User: The target is acylphosphatase from Bacillota: MVLRYHMLVSGLVQGVGFRYFVWQNALRLHLTGWVKNLDSGDVELEAEGPADQLDTFIKQVEKGSRFSRVEFVKVDAIEPTHSHSFEILN

The starting nanobody is: QVQLVESGGGLVQAGGSLRLSCAASGFTGSIIQNAWYRQAPGKEREWVAAIRTSTGKKKYADSVKGRFTISRDNAKNTVYLQMNSLKPEDTAVYYCYVAASTTYWGQGTQVTVSA

Structure prediction before any mutation:
């Protein structure tokens, strides 16, 4: 079953290669969606794909990249959009 | 069928405490995250606190940090919000929220804090 999550990531997550980390993991797991920085300092993303791959992806986002420090990942389930790529939006 | 049953709301004087509960049943998949939202009269619904089921990590809105505690009893599939040092500005309808295969909302429970 295809699911889609909206995620808001707080912590030390901007200016540390975090969006690239998210993008790499999404591609590895064959997920689609997007990731972007917010003016608040949070990173916002949406990811879509099979439930098992999404579960793995959320855990990877929570671990974060080598130079990031993820404090919390707020997760919301949303309607799939049937997207075809994963993009860094800003 | 999925049910979220909230309880524990009521009227309390400023400085007092309440404990909200949200019992979840009928889920066939995993619950990813539990949260509490609130909506005061004339205001938009705002996020209050969340807990990740897999890690137990918690986060709070700045307005409630140090006063509210979110927790989860995995065996009972129930999430709690312990509200201490209540203020009149905490007056709102409090909603249980679950992220799973889709989003689920409770019906809301009224919390009223008198001066």
């Amino acid at each position: 079953m295809v699911l889609r999550y909206h995620m808001l990531v707080s912590g030390l997550v901007q200016g540390v290669g975090f969006r690239y980390f998210v993008w790499q993991n999404a591609l590895r797991l064959h997920l689609t969606g997007w990731v972007k920085n917010l003016d608040s300092g949070d990173v916002e993303l949406e990811a879509e794909g099979p439930a098992d791959q999404l579960d793995t992806f959320i855990k990877q986002v929570e671990k974060g990249s080598r130079f990031s420090r993820v404090e919390f990942v707020k997760v919301d389930a949303i309607e799939p959009t049937h997207s075809h790529s994963f993009e860094i939006l800003n | 069928q999925v049910q979220l049953v909230e309880s524990g709301g009521g009227l309390v004087q400023a400085g007092g405490s309440l404990r909200l509960s949200c019992a979840a049943s009928g889920f066939t998949g995993s619950i990813i995250q539990n949260a509490w939202y609130r909506q005061a009269p004339g205001k938009e619904r705002e996020w209050v606190a969340a807990i990740r089921t897999s890690t137990g990590k918690k986060k709070y809105a700045d307005s409630v940090k140090g006063r509210f505690t979110i927790s989860r009893d995995n065996a009972k599939n129930t999430v709690y919000l312990q509200m201490n040092s209540l203020k009149p500005e905490d007056t709102a309808v409090y909603y249980c929220y679950v992220a799973a295969s889709t989003t689920y909302w409770g019906q809301g429970t009224q919390v009223t804090v008198s001066a």

How does it sit on the target?

Reply: It lies along the target's strands and reaches a neighboring helix. The structures and binding outcomes here all come from computation, and none is measured. Numbering runs sequentially along each chain, without an antibody scheme.

In the binder's CDR1, I32 rests against target V75, while Q33 meets F72 and K74 and hydrogen-bonds to the backbone of V73 and V75. In CDR2, A50 and K59 lie against target F72, binder K59 also bonds to S10, and R52 forms a salt bridge with E62 on the helix. In CDR3, Y97, A100 and T103 hydrogen-bond to target D76, Y5 and A77, respectively. Framework residues Y37 and W47 meet target K74.

User: The first trial makes S30R in CDR1 and T55S in CDR2. What happens?

Reply: The pair gives a predicted gain and is carried forward. Binder S30 has no stable contact, whereas the long, positive arginine forms a salt bridge with target D52 and leans against D55. Binder position 55 only grazes target E62 either way. The new charge pairing is the likelier explanation, though neither substitution is tested alone.

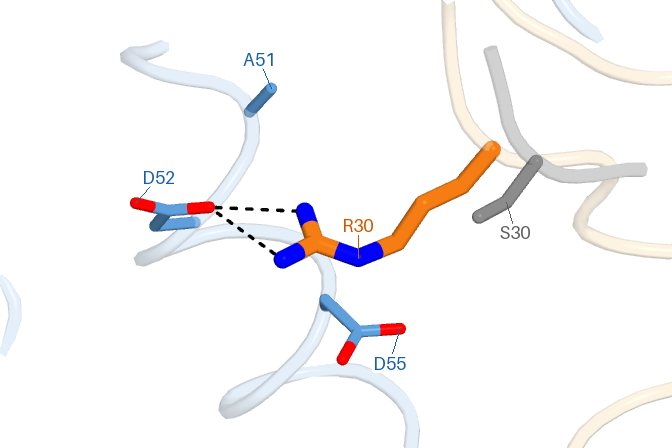
S30R beside target A51, D52 and D55, with the old side chain gray, the new one orange and target residues blue, as in all the close-ups. Throughout, dashed lines are the polar contacts of just the one model drawn; the text counts only contacts that most of the models share.

User: What about I51K in CDR2 with A99N in CDR3?

Reply: Predicted affinity decreases sharply, so both are dropped. Binder N99 adds a hydrogen bond to the target's V75 backbone and contacts D76, and S54 bonds to target E62. However, binder Q33 loses its packing against F72 and K74. Binder position 51 hardly reaches the target in either form. It usually faces a nanobody's core, where a lysine could disturb the fold.

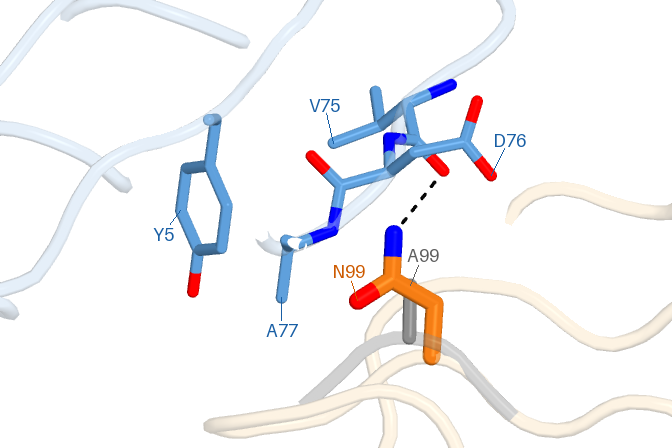
A99N with target Y5, V75, D76 and A77.

User: And R52Y, S54A, Y97W and S101F together?

Reply: They bring a large predicted loss and are not kept. The variant cannot be placed reliably, so its contacts are unknown. It gives up the charge that pairs binder R52 with target E62 and the Y97 hydroxyl available to target D76, but no single substitution can be blamed.

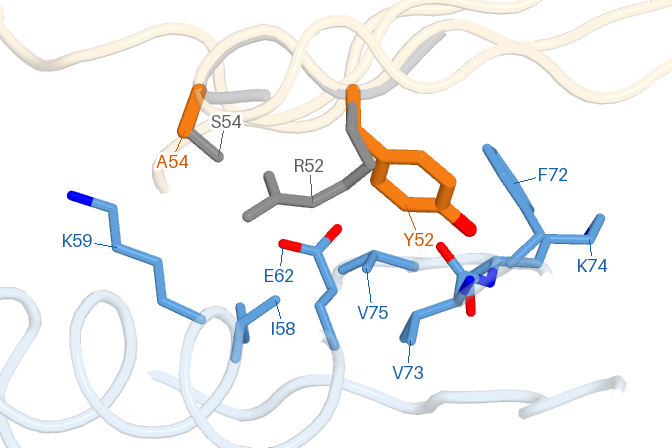
R52Y and S54A laid onto the earlier design's pose, near target K59, E62 and F72.

User: How do A100L and S101W fare in CDR3?

Reply: They are predicted to impair binding greatly and are discarded. Binder position 100 keeps its backbone hydrogen bond to target Y5, and position 101 still lies against L3. Binder R52 and S54 even add contacts with target V75 and E62. The extra bulk may strain the loop, but the contacts do not explain the loss.

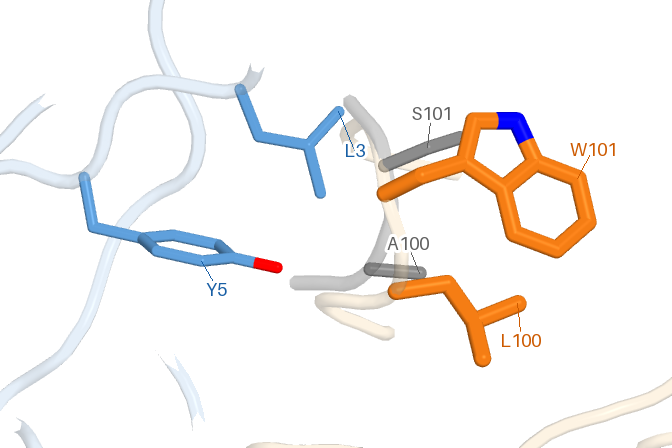
S101W and A100L beside target L3 and Y5.

User: What follows from R30P, A50K, R52I and K58V?

Reply: A large predicted loss, with no dependable binding arrangement, leaves the best design so far unchanged. The binder loses the arginines that pair with target D52 and E62, and a long, charged lysine replaces the small A50 beside target F72. Any of these could contribute.

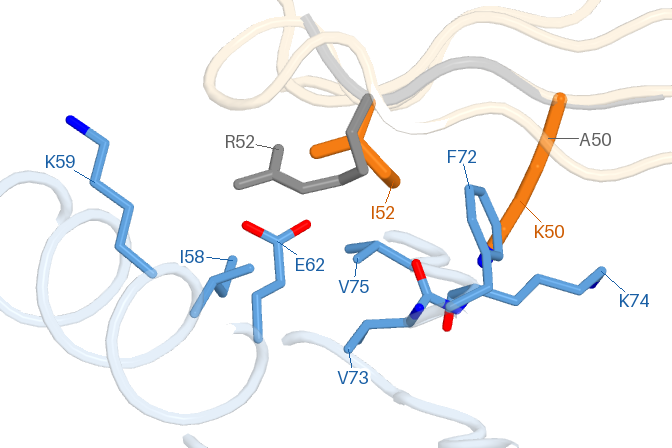
R52I and A50K laid onto the earlier design's pose, near target E62, F72 and V73.

User: Next come R52K, A99G, S101E and T103D. What is the result?

Reply: Predicted affinity falls steeply, and the set is dropped. Again the binder's placement is uncertain. Lysine preserves the charge at binder position 52, but glycine may loosen CDR3, and the new acidic side chains might be repelled near target D76.

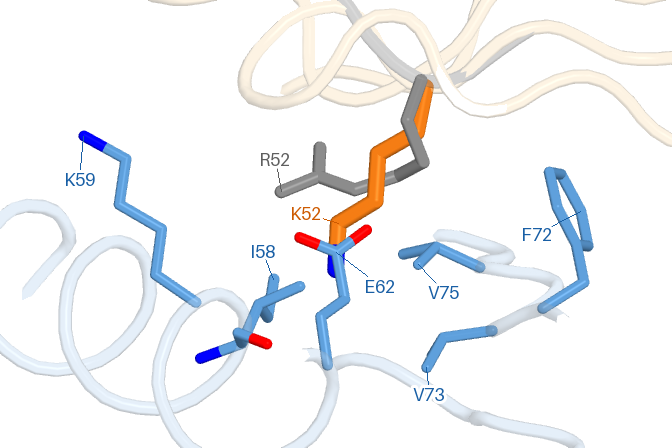
R52K laid onto the earlier design's pose, near target I58, E62 and F72.

User: What does S55T with Y97L do?

Reply: It is predicted to impair binding and is not retained. Leucine cannot make the hydrogen bond from binder Y97 to target D76, and binder I32 loses a contact with Y5. Binder position 55 still only brushes E62. The missing bond is a plausible cause, although undoing T55S may also matter.

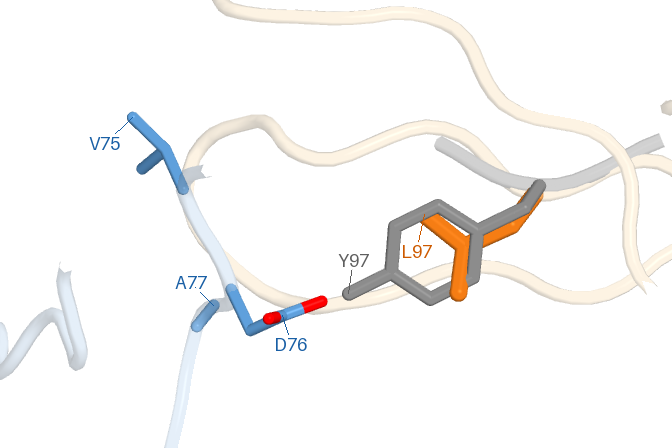
Y97L beside target V75, D76 and A77.

User: And S54A alone?

Reply: Predicted affinity increases, making this the best design so far. Binder S54 skims target K59 and E62, while alanine skims only K59. Neighboring binder S55 now hydrogen-bonds to E62, so the benefit may come from a small adjustment of the loop.

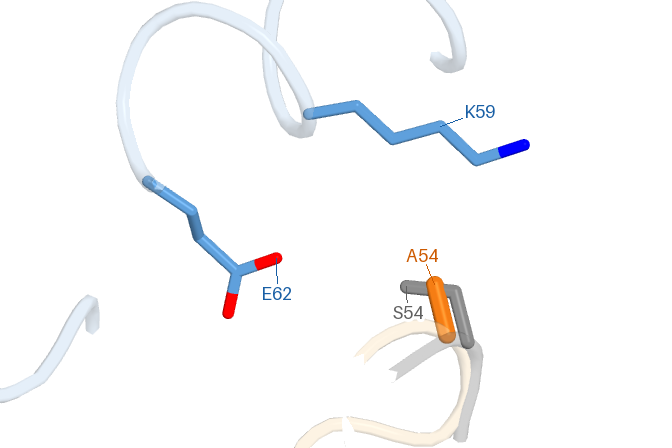
S54A near target K59 and E62.

User: How about Q33Y in CDR1 and T102L in CDR3?

Reply: Predicted binding is about the same, and neither is kept. Binder Y33 preserves the packing against target F72, K74 and V75 but loses glutamine's backbone hydrogen bonds. The ring's broad surface, or a new contact between binder A99 and target V75, may compensate. Binder position 102 stays at the fringe of target A77.

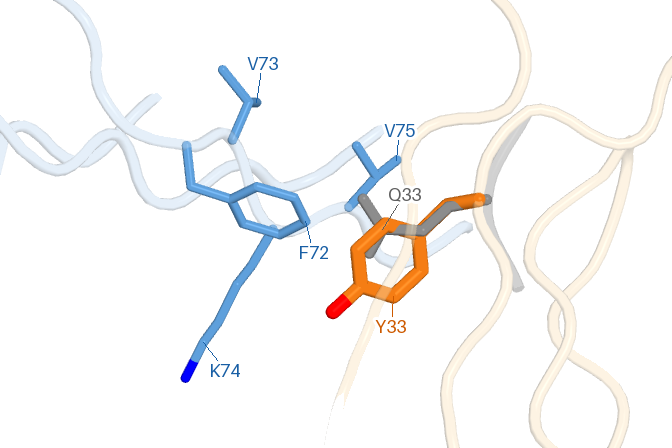
Q33Y with target F72, V73, K74 and V75.

User: What does S101D do by itself?

Reply: It leaves predicted affinity essentially unchanged and is not adopted. Binder S101 rests against target L3, whereas aspartate only brushes L3, Y5 and A77. That suggests the serine's contact contributes little.

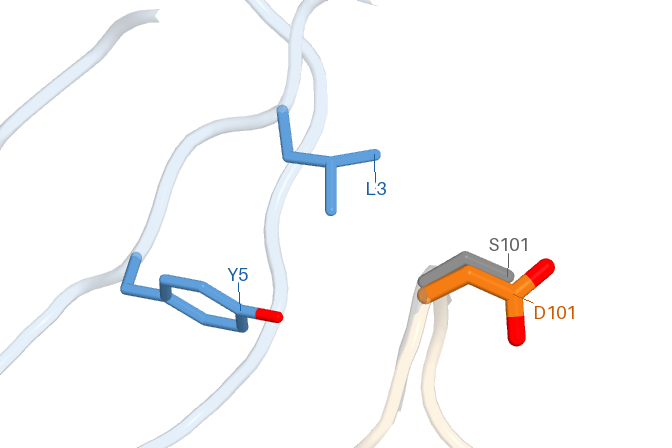
S101D near target L3 and Y5.

User: What happens with N34M, A54S, A99V and T103N?

Reply: This trial gives a large predicted gain, and all four are carried forward. Where alanine scarcely reaches the target, binder V99 fits against Y5, V75 and D76, a sensible setting for a compact nonpolar side chain. Binder N103 keeps the hydrogen bond to the A77 backbone and adds packing there. The restored S54 contacts target K59, M34 makes no lasting target contact, and binder K57 leaves F72. Closer CDR3 packing is a reasonable explanation, but the credit belongs to the set.

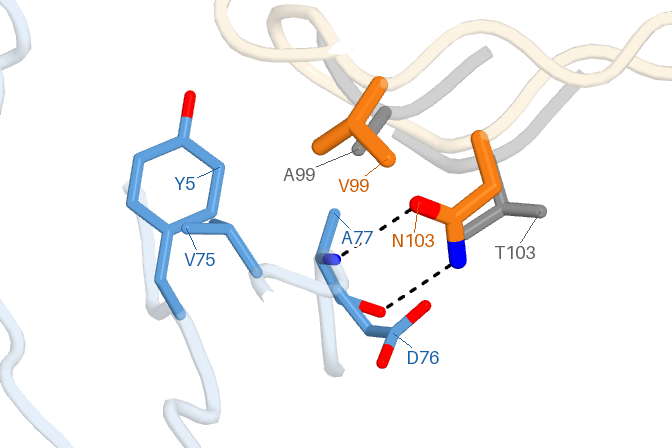
A99V and T103N with target Y5, V75, D76 and A77.

User: And S54E?

Reply: There is no appreciable predicted change, so serine stays. Binder E54 keeps the contact with target K59 and adds a salt bridge to it, while binder R30 loses its bridge to D52. The two effects may cancel.

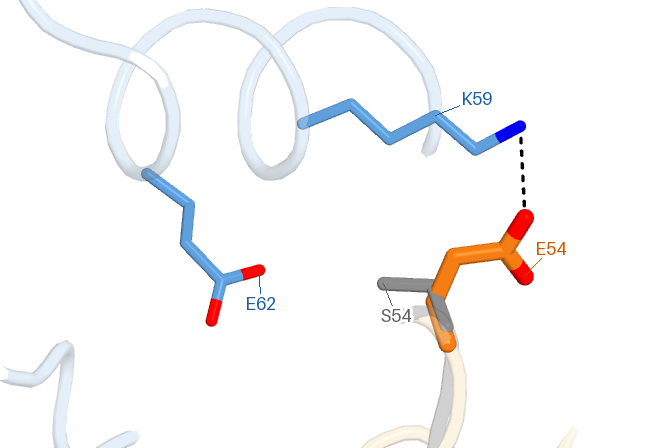
S54E beside target K59 and E62.

User: What about R30K, I32F, Q33E and K59F on the binder?

Reply: Together they are predicted to impair binding severely and are dropped. Binder K30 retains the salt bridges to target D52 and D55. F32 leaves target V75 for a pocket around L3, Y5 and I58, while E33 loses glutamine's packing and backbone bonds. Binder F59 meets target E71 and F72 but cannot bond to S10, and binder K57 loses its bond to V70. The new contacts apparently fail to make up for those lost along the strands.

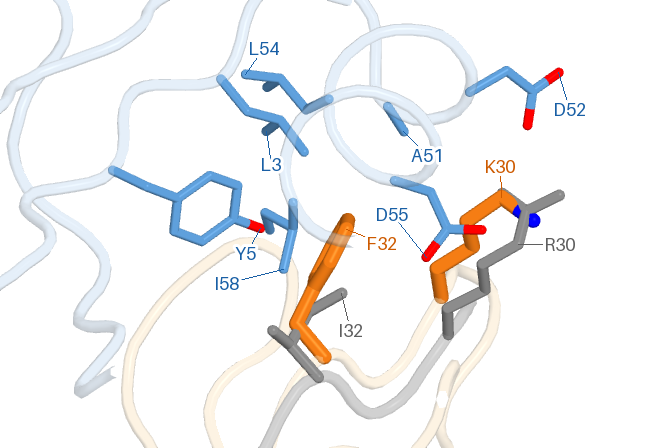
I32F and R30K with target L3, Y5, D52, D55 and I58.

User: How do K57E, Y97N, V99I and N103H turn out?

Reply: Predicted affinity drops heavily, so none is kept. No reliable model of the complex emerges. K57E puts a negative charge on the binder near target E62, and Y97N may be too short to reach target D76, but these are inferences from the earlier structure.

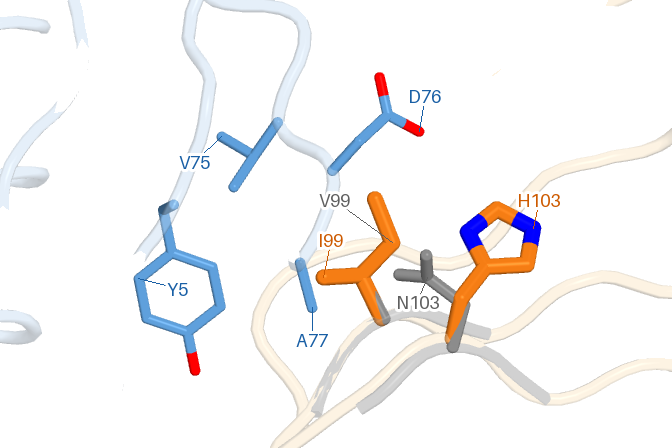
N103H and V99I laid onto the earlier design's pose, near target Y5, V75, D76 and A77.

User: And S55P, V99L, A100N and S101K?

Reply: The result is a large predicted loss, and the best design so far stands. Binder P55 touches target E62 but cannot hydrogen-bond to it. L99 keeps only V75 of valine's target partners, and the backbone bond to Y5 passes from binder position 100 to 101. Binder R30 loses its bridge to D52 and approaches the like-charged target K59, while I32 moves from V75 to I58. The interface seems to shift broadly.

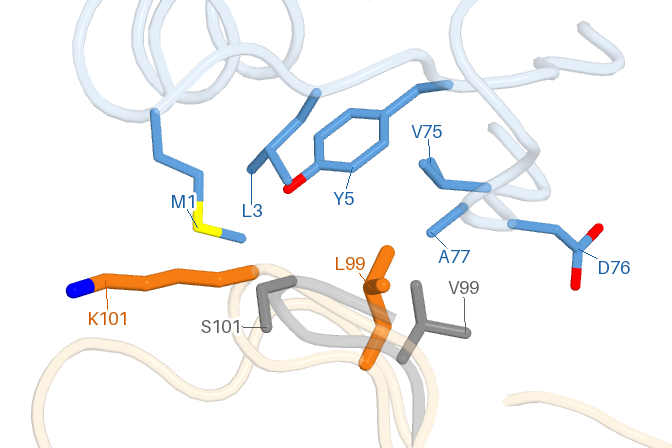
V99L and S101K with target L3, Y5, V75 and D76.

User: What do R52S and V99T do?

Reply: Predicted binding stays roughly level, and they are not carried forward. Binder S52 replaces the salt bridge to target E62 with a hydrogen bond and no longer meets F72. T99, shaped much like valine, keeps its packing and adds a bond to the target's V75 backbone. Elsewhere, binder R30 and S55 lose their links to D52 and E62. Gains and losses may balance, and arginine at binder position 52 appears replaceable in this setting.

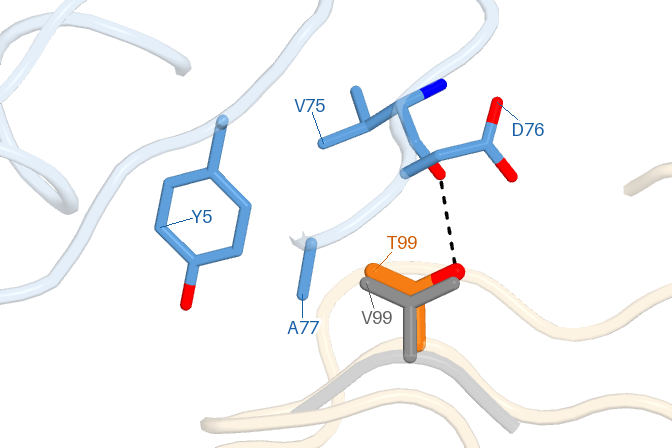
V99T with target Y5, V75, D76 and A77.

User: Which design is best overall?

Reply: The design from trial 11, which shows a large predicted gain over the start and a confidently modelled interface. It carries S30R, N34M, T55S, A99V and T103N, with position 54 back to serine.

Its sequence is: QVQLVESGGGLVQAGGSLRLSCAASGFTGRIIQMAWYRQAPGKEREWVAAIRTSSGKKKYADSVKGRFTISRDNAKNTVYLQMNSLKPEDTAVYYCYVVASTNYWGQGTQVTVSA

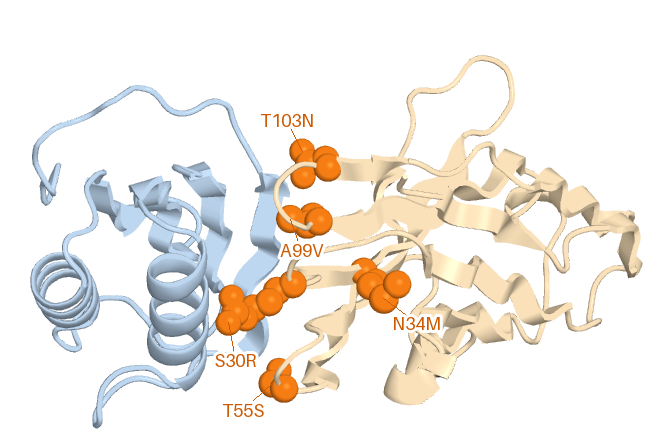
The whole final complex, with the target pale blue, the binder pale orange and side chains that differ from the start as orange spheres.

User: What does this target want from a binder?

Reply: The predictions favor close coverage of the target strand from F72 to A77. On the binder, that means glutamine or tyrosine at 33, a compact branched residue such as valine or threonine at 99, tyrosine at 97 to bond with target D76, and asparagine at 103 against A77. The best design also uses I32, W47, A50 and K59 to cover this strand.

Along the target's helix, they favor a positive residue at binder position 30 for D52 and D55, and hydrogen-bond donors at binder positions 52 and 55 for E62. Binder position 54 tolerates alanine, serine or glutamate.

They disfavor bulky residues at binder positions 100 and 101 together, and combinations that remove the Y97 hydroxyl, pull residue 33 off the strand or put negative charge at 57. Most of these preferences rest on grouped substitutions, so the role of each position remains an inference.